Engineer: The target is a cation diffusion facilitator family transporter from Rhodospirillales, possibly just one domain.

Target sequence: MRSLGVLMDRELPDSERKRVREVVLSHPEARGLHDLRTRSTGTGEHIEFHLELDPDLTLARAHDITDDIEQHLRAAFPTAEFTIHQEPAGLEDERLDHRLRR

Starting antibody Fv, with heavy (HC) and light (LC) chains each numbered sequentially: VH: QVQLVQSGGGLVQPGGSLRVSCAASGFSLSYLAMDWVRQAPGKGFEWVGRSTGFTTSSTTEYAASVRGRFTISRHTSEDLLYLELNTVKTEDTAVYFCARLLFGDSDDRNSHPYLEIWGQGTMVTVSS VL: DIQMTQSPSSVSASVGDRVIITCRASQGIGSVLAWYQQKPGRAPRLLIYDASRLESGVPSRFSGRGSGTEFTLTINSLQPEDFATYYCQQSYSSPFTFGGGTKVEIK

Backbone model:
Amino acid sequence: MRSLGVLMDRELPDSERKRVREVVLSHPEARGLHDLRTRSTGTGEHIEFHLELDPDLTLARAHDITDDIEQHLRAAFPTAEFTIHQEPAGLEDERLDHRLRR
Amino acid sequence: QVQLVQSGGGLVQPGGSLRVSCAASGFSLSYLAMDWVRQAPGKGFEWVGRSTGFTTSSTTEYAASVRGRFTISRHTSEDLLYLELNTVKTEDTAVYFCARLLFGDSDDRNSHPYLEIWGQGTMVTVSS
Amino acid sequence: DIQMTQSPSSVSASVGDRVIITCRASQGIGSVLAWYQQKPGRAPRLLIYDASRLESGVPSRFSGRGSGTEFTLTINSLQPEDFATYYCQQSYSSPFTFGGGTKVEIK
Repeated sequence: MRSLGVLMDRELPDSERKRVREVVLSHPEARGLHDLRTRSTGTGEHIEFHLELDPDLTLARAHDITDDIEQHLRAAFPTAEFTIHQEPAGLEDERLDHRLRR
Repeated sequence: QVQLVQSGGGLVQPGGSLRVSCAASGFSLSYLAMDWVRQAPGKGFEWVGRSTGFTTSSTTEYAASVRGRFTISRHTSEDLLYLELNTVKTEDTAVYFCARLLFGDSDDRNSHPYLEIWGQGTMVTVSS
Repeated sequence: DIQMTQSPSSVSASVGDRVIITCRASQGIGSVLAWYQQKPGRAPRLLIYDASRLESGVPSRFSGRGSGTEFTLTINSLQPEDFATYYCQQSYSSPFTFGGGTKVEIK
């Protein structure tokens, strides 16, 4: 429903959401990504997510990693706005997925 | 159409060097992690290495069997990925594949990549 | 290194048969496993990721199950185009190892 999608905020297509994940998670220090929320506005996109990083990083290092990721996202989505929430990896309970690296 | 097109390869003597190339078509590889994987004739697969394009943690990871001998590099403005095989041994004889990674679309926050798009493969034969 | 063991190494089957392929990991890998299909002279094709999720464009006759150390790929009604070699791969920790393959042949 292209015309309806342009007049109303809606999620980006699955292919574009996959592309966001690919850019972010390609960073070797990106431990995870969750709560990806995307919407198409009349003139661009709004892309928001939580970025999981090593809890032992310095604030400066976490900032540098996030800036590097955002720079690549801006190159891939030049009309988008980004809201990136940093989180320590392992903050949330993974009861249904008992990873050995916890 | 999204694809990976490989070139290079061929016959090389033990101790010699060779380069295999992988070109992205229909997408840019400058923002994506990429893998090299190999398959010896009549055998299964061995992961060779992974490369990223990020500047703050730009790392290339290699399987122990090739570490120190193989180098993964990029020409990102041309969407090219390279595998340079140095000091080759007969056990390096294989078809070499480049691959683009898929990160799962999940609400469970998985970050584990899988090999979604593969190049057609390039044969490297190491023989006296 | 995590060892991946596939069985059987080959299977002869007829069109319409159900085929089950097993992959075992030497240690727990959660659900971090993929299945690939390879036809002779061609690059592999991703079928299943995260143990049970179908890649886009893969027919629903393919399904994956398992977690921990034991995983299965099922082809529910074998079609002529399904005669190929199938590989599992763990993506849990490097080196990202593959199973030895299962060749599915007509007969």

All structures and binding outcomes here are predictions, with no measurements behind them.

The first mutant is HC T55K+S57A+F103Y. HC T55 hydrogen-bonds to target D68, HC S57 to target E29 and R61, and HC F103 lies against target E22, L25 and S26. Is it predicted to bind more strongly than the parent?

Analyst: No, weaker. No reliable pose emerges, so contacts cannot explain why.

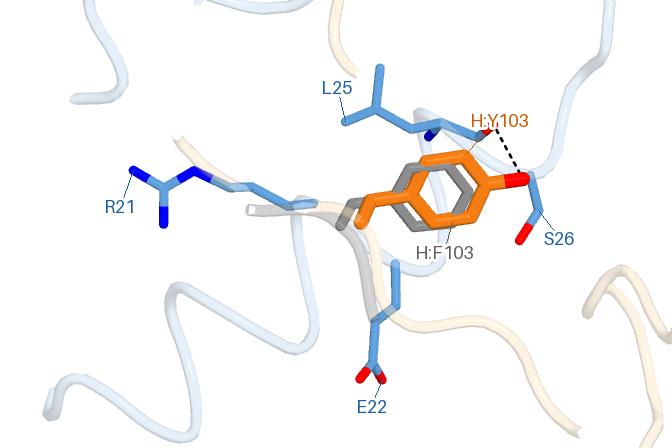
HC F103Y beside target R21, E22, L25 and S26, with the old side chain gray, the new orange and target residues blue. Here and below, any dashes link polar atoms that lie close in one sampled model; some don't hold up in repeat predictions, and the text doesn't count them.

Engineer: HC T55 and T56 both hydrogen-bond to target D68, the latter also to H27 and R61. HC G104's backbone bonds to target R21. Tighter or looser predicted binding after HC T55K+T56S+G104P?

Analyst: Neither, really, so the parent stays. The lysine only grazes target H72, but serine keeps a bond to D68 and proline the one to R21, which may be enough.

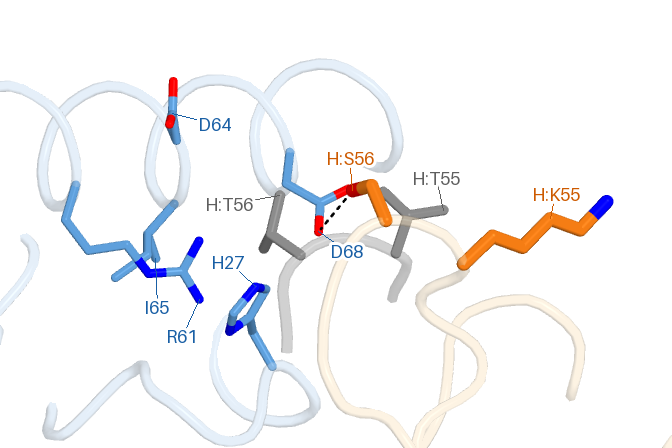
HC T55K+T56S near target H27, R61 and D68.

Engineer: HC L32 rests on target E22, HC T52 on target P28, and LC G28 has no steady partner. Does HC L32N+T52S with LC G28S hurt predicted binding?

Analyst: Yes, it hurts. The pose is uncertain, though both HC swaps remove nonpolar surface that plausibly helps packing.

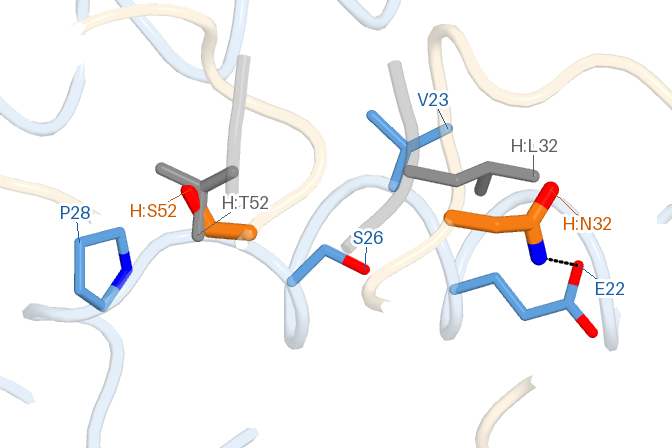
HC L32N+T52S near target E22 and P28.

Engineer: HC Y31G+T56Q+G104Q changes the anchors to target D68 and R21, plus a tyrosine covering target V23, H72, A75 and A76. Is it a predicted upgrade?

Analyst: No, a downgrade, without a dependable pose. Losing the ring could leave that helical patch bare, but any of the swaps might contribute.

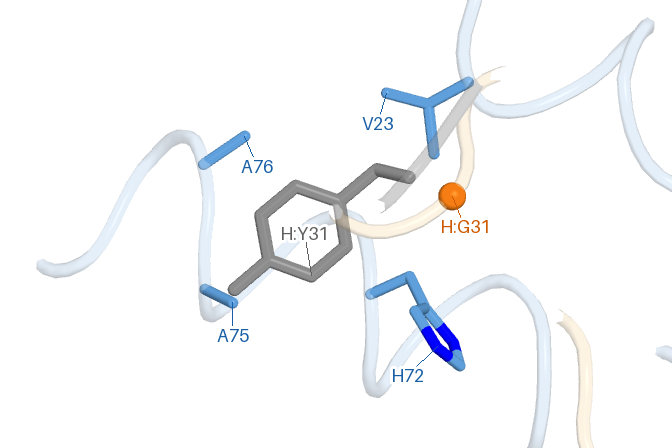
HC Y31G near target V23, H72, A75 and A76.

Engineer: Does HC L32H+T56I, replacing the leucine on target E22 and the threonine bonded to H27 and D68, strengthen the modelled hold?

Analyst: No, binding gets weaker. The placement is unresolved, but isoleucine lacks threonine's hydroxyl, a possible cost in this polar spot.

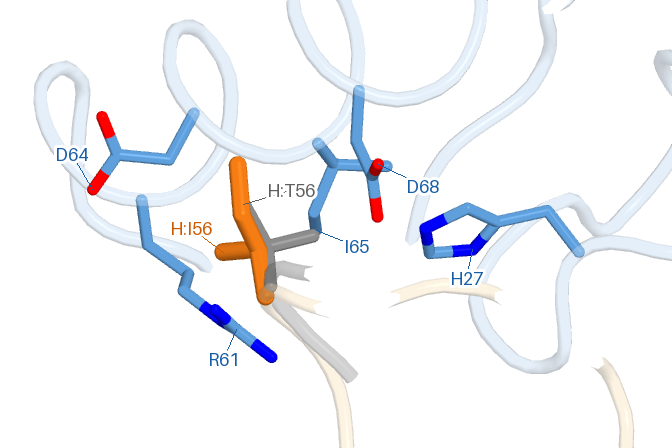
HC T56I near target H27, R61 and D68.

Engineer: HC Y31 covers the target's V23 patch, HC L102 brushes target K18, and HC F103 sits on target E22, L25 and S26. Is HC Y31H+L102F+F103Y predicted to be harmful or helpful?

Analyst: Helpful, apparently, and it becomes the parent. Histidine keeps target V23, phenylalanine lies against K18, and tyrosine hydrogen-bonds to R21 and L25's backbone. HC D107 also gains a salt bridge to target R17. A better-seated HC CDR3 may be the reason.

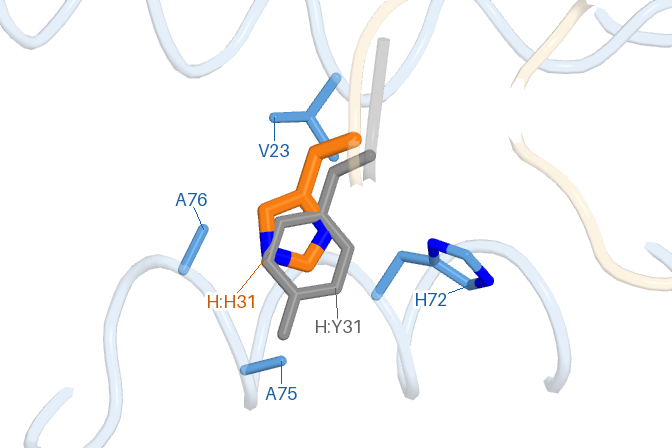
HC Y31H near target V23, H72, A75 and A76.

Engineer: HC T52 touches target P28, while HC F54 nestles among target S26, H27, D68, I69 and H72. Is HC T52R+F54Q a stronger predicted binder than the parent?

Analyst: No, much weaker, with no credible pose. Glutamine probably cannot fill the ring's niche, and arginine may crowd target P28.

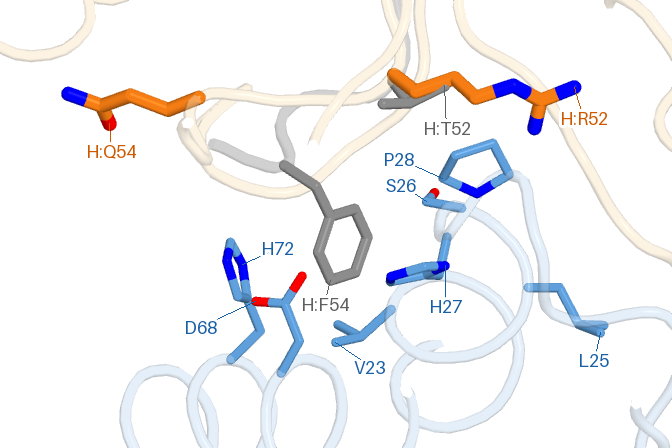
HC T52R+F54Q laid onto the parent's pose, near target S26, H27, P28 and H72.

Engineer: HC A33's backbone bonds to target S26, HC G53 skims target H72, and HC R109 leans on target H34. Tighter or looser in the model after HC A33R+G53Y+R109F?

Analyst: Far looser. No pose is trustworthy, but I suspect large side chains do not fit where alanine and glycine approach the target.

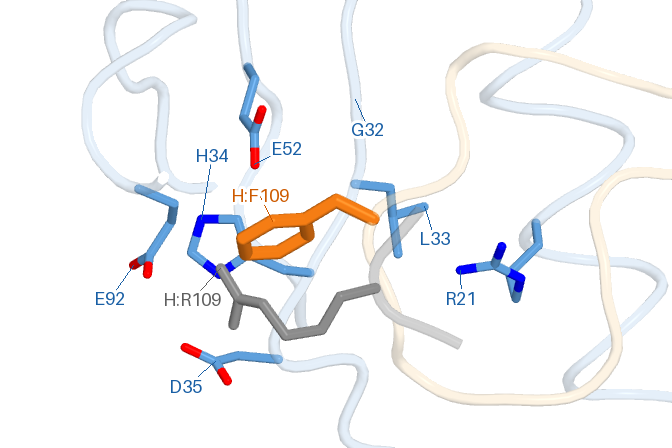
HC R109F laid onto the parent's pose, near target H34, E52 and E92.

Engineer: HC G53 still skims target H72, HC S57 now lacks a steady contact, and HC S106 meets target R17. Does HC G53P+S57A+S106T hurt predicted binding?

Analyst: No, it helps greatly, giving a new parent. Proline packs against target H72, alanine against P28, and threonine's backbone bonds to R21. HC T55 and T56 regain bonds to target D68 and H27, respectively, although the R17 salt bridge goes. Proline may brace HC CDR2, but the credit is shared.

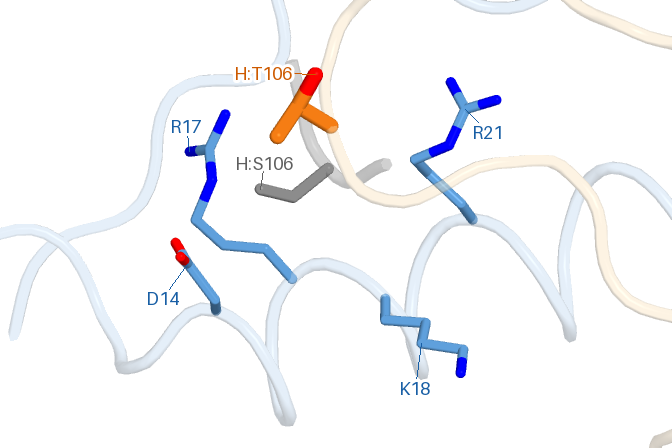
HC S106T near target R17, K18 and R21.

Engineer: HC T55 bonds to target D68 through backbone and side chain, and HC S58 just reaches target P28. Is HC T55K+S58P an upgrade in the predictions?

Analyst: Yes, an upgrade, and both carry forward. Lysine keeps the backbone bond and lies along target D68, while proline makes no steady contact. Favorable charge or a stiffer loop could explain it. HC T55K, S57A and F103Y, unfavorable together at first, are now all in the parent, so context evidently matters.

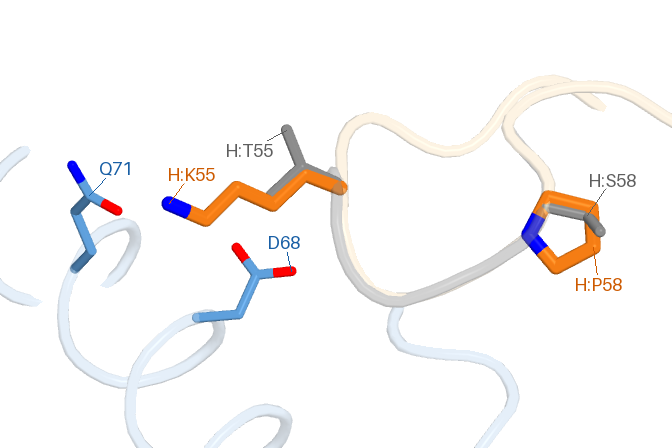
HC T55K+S58P near target D68 and Q71.

Engineer: HC P53 packs and bonds with target H72, HC Y103 engages target R21, E22 and L25, and LC Y92 grazes target D97. Does HC P53G+Y103H with LC Y92M strengthen predicted binding?

Analyst: No, it gets weaker. Histidine bonds to target E22 and L25 but loses R21, and methionine meets E94. Glycine keeps the H72 backbone bond without the packing, consistent with proline being useful there.

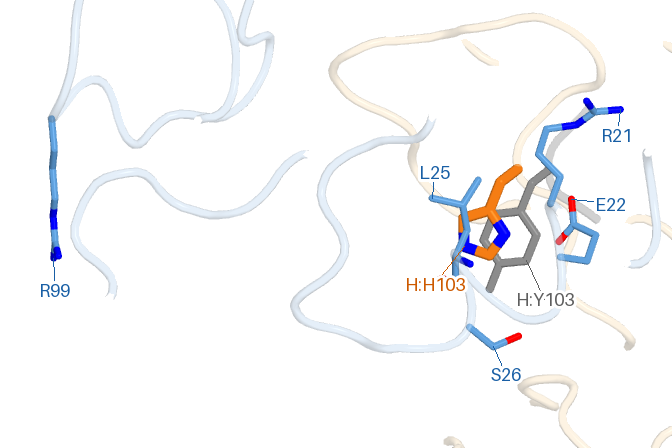
HC Y103H near target R21, E22, L25 and S26.

Engineer: HC L32 now covers target E22 and V23. HC D105 brushes target R21, and HC D108's backbone bonds to it. Is HC L32M+D105Y+D108N harmful or helpful, as modelled?

Analyst: Harmful, apparently. Tyrosine reaches target K18, but methionine loses V23 and asparagine loses the R21 bond. Removing two negative charges near a basic helix may also cost something.

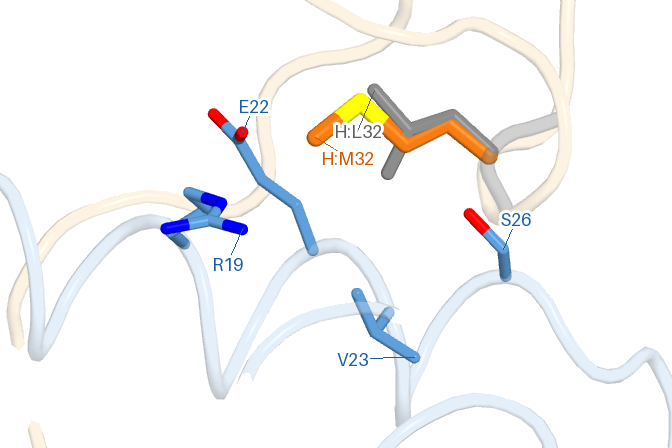
HC L32M near target E22, V23 and S26.

Engineer: HC L32Q+T56N replaces that leucine and the threonine that bonds to target H27, R61 and D68 and touches D64 and I65. Is it a stronger predicted binder?

Analyst: No, far weaker. Glutamine hardly reaches target E22 and S26. Asparagine keeps the backbone bonds but loses the side-chain bonds to H27 and D68, suggesting that a short hydroxyl side chain fits better.

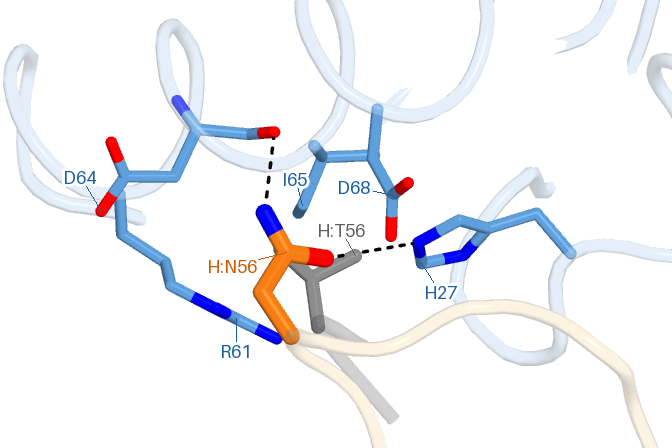
HC T56N near target H27, R61, D64, I65 and D68.

Engineer: HC T106 rests on target R17, and HC R109 on target H34. Tighter or looser predicted binding after HC T106Y+R109K?

Analyst: Neither, really, so it is not kept. Tyrosine only brushes target R21, and lysine L33 and E92. The old contacts seem dispensable.

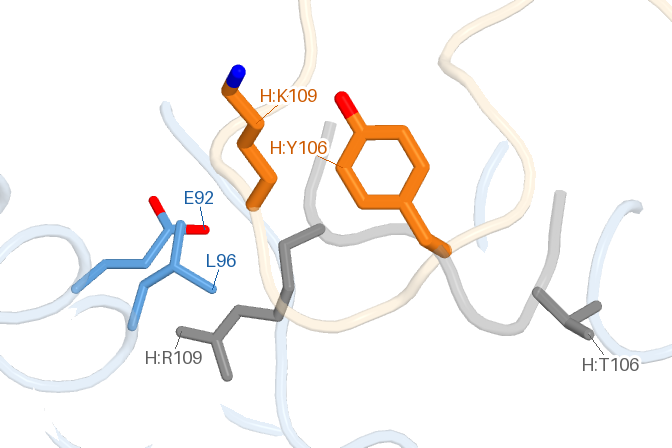
HC T106Y+R109K near target E92 and L96, with the parent laid onto the new pose.

Engineer: HC F54 fills its niche between target S26 and H72, and HC K55 lies along target D68. Does HC F54Q+K55H hurt predicted binding?

Analyst: Yes, badly. Glutamine keeps only a backbone bond to target H72, and histidine turns to Q71 and H72. HC P53 loses target H72 and HC T56 loses H27, as though the ring holds the loop in place.

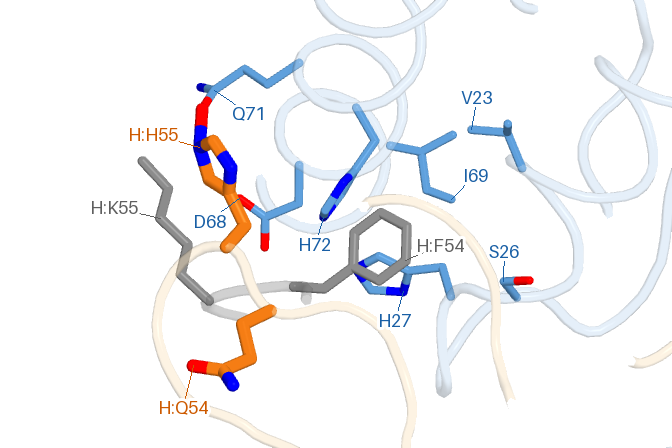
HC F54Q+K55H near target H27, D68, Q71 and H72.

Engineer: HC F54V+Y103G with LC Y92D replaces that ring, the tyrosine on target E22 and L25, and the one grazing target D97. Is it a predicted upgrade?

Analyst: No, a steep downgrade, with no convincing pose. Stripping rings from both HC sites probably removes too much packing.

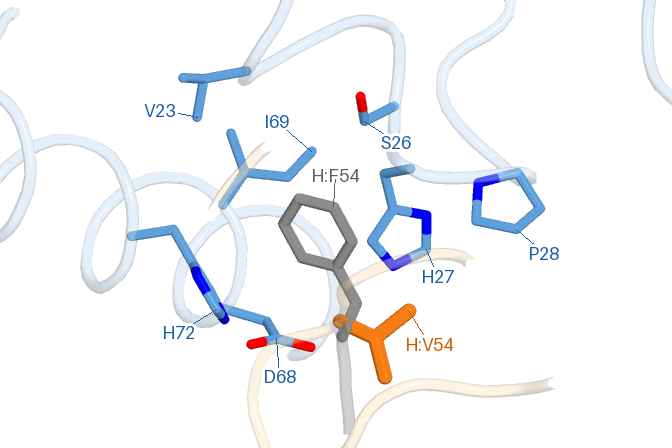
HC F54V laid onto the parent's pose, near target S26, H27, I69 and H72.

Engineer: Which design comes out best?

Analyst: The parent carrying HC Y31H+G53P+T55K+S57A+S58P+L102F+F103Y+S106T. It has a confidently modelled interface and is predicted to bind far better than the start.

Final sequence: VH: QVQLVQSGGGLVQPGGSLRVSCAASGFSLSHLAMDWVRQAPGKGFEWVGRSTPFKTAPTTEYAASVRGRFTISRHTSEDLLYLELNTVKTEDTAVYFCARLFYGDTDDRNSHPYLEIWGQGTMVTVSS VL: DIQMTQSPSSVSASVGDRVIITCRASQGIGSVLAWYQQKPGRAPRLLIYDASRLESGVPSRFSGRGSGTEFTLTINSLQPEDFATYYCQQSYSSPFTFGGGTKVEIK

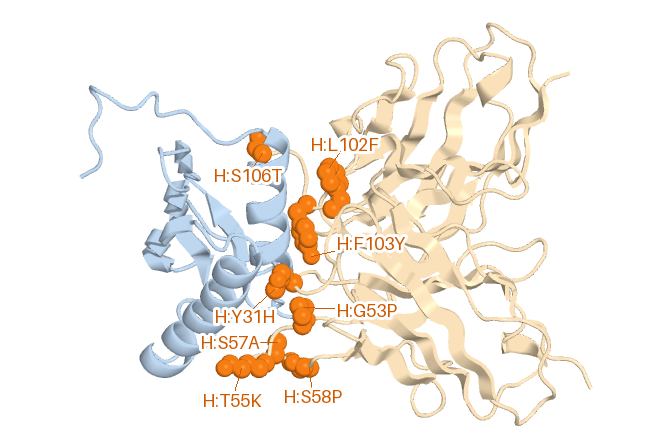
The final complex, with the target pale blue, the binder pale orange and the changed side chains as orange spheres.

Engineer: What does this target want from a binder?

Analyst: The predictions favor an interface carried by the heavy chain, though no swap appears alone. HC CDR2 does best with phenylalanine at 54 against target H27, I69 and H72, proline at 53, and a small hydroxyl side chain at 56 for target D68. Lysine at HC 55 fares well alongside proline at 58.

Elsewhere, they favor leucine at HC 32 over target E22 and V23, rings at HC 31, 102 and 103 along the target's K18 to L25 helix, and backbone bonds to R21. HC 106 and 109 look more forgiving. They argue against bulky side chains at HC 33 and 52, polar replacements for HC L32, and above all losing the ring at HC 54.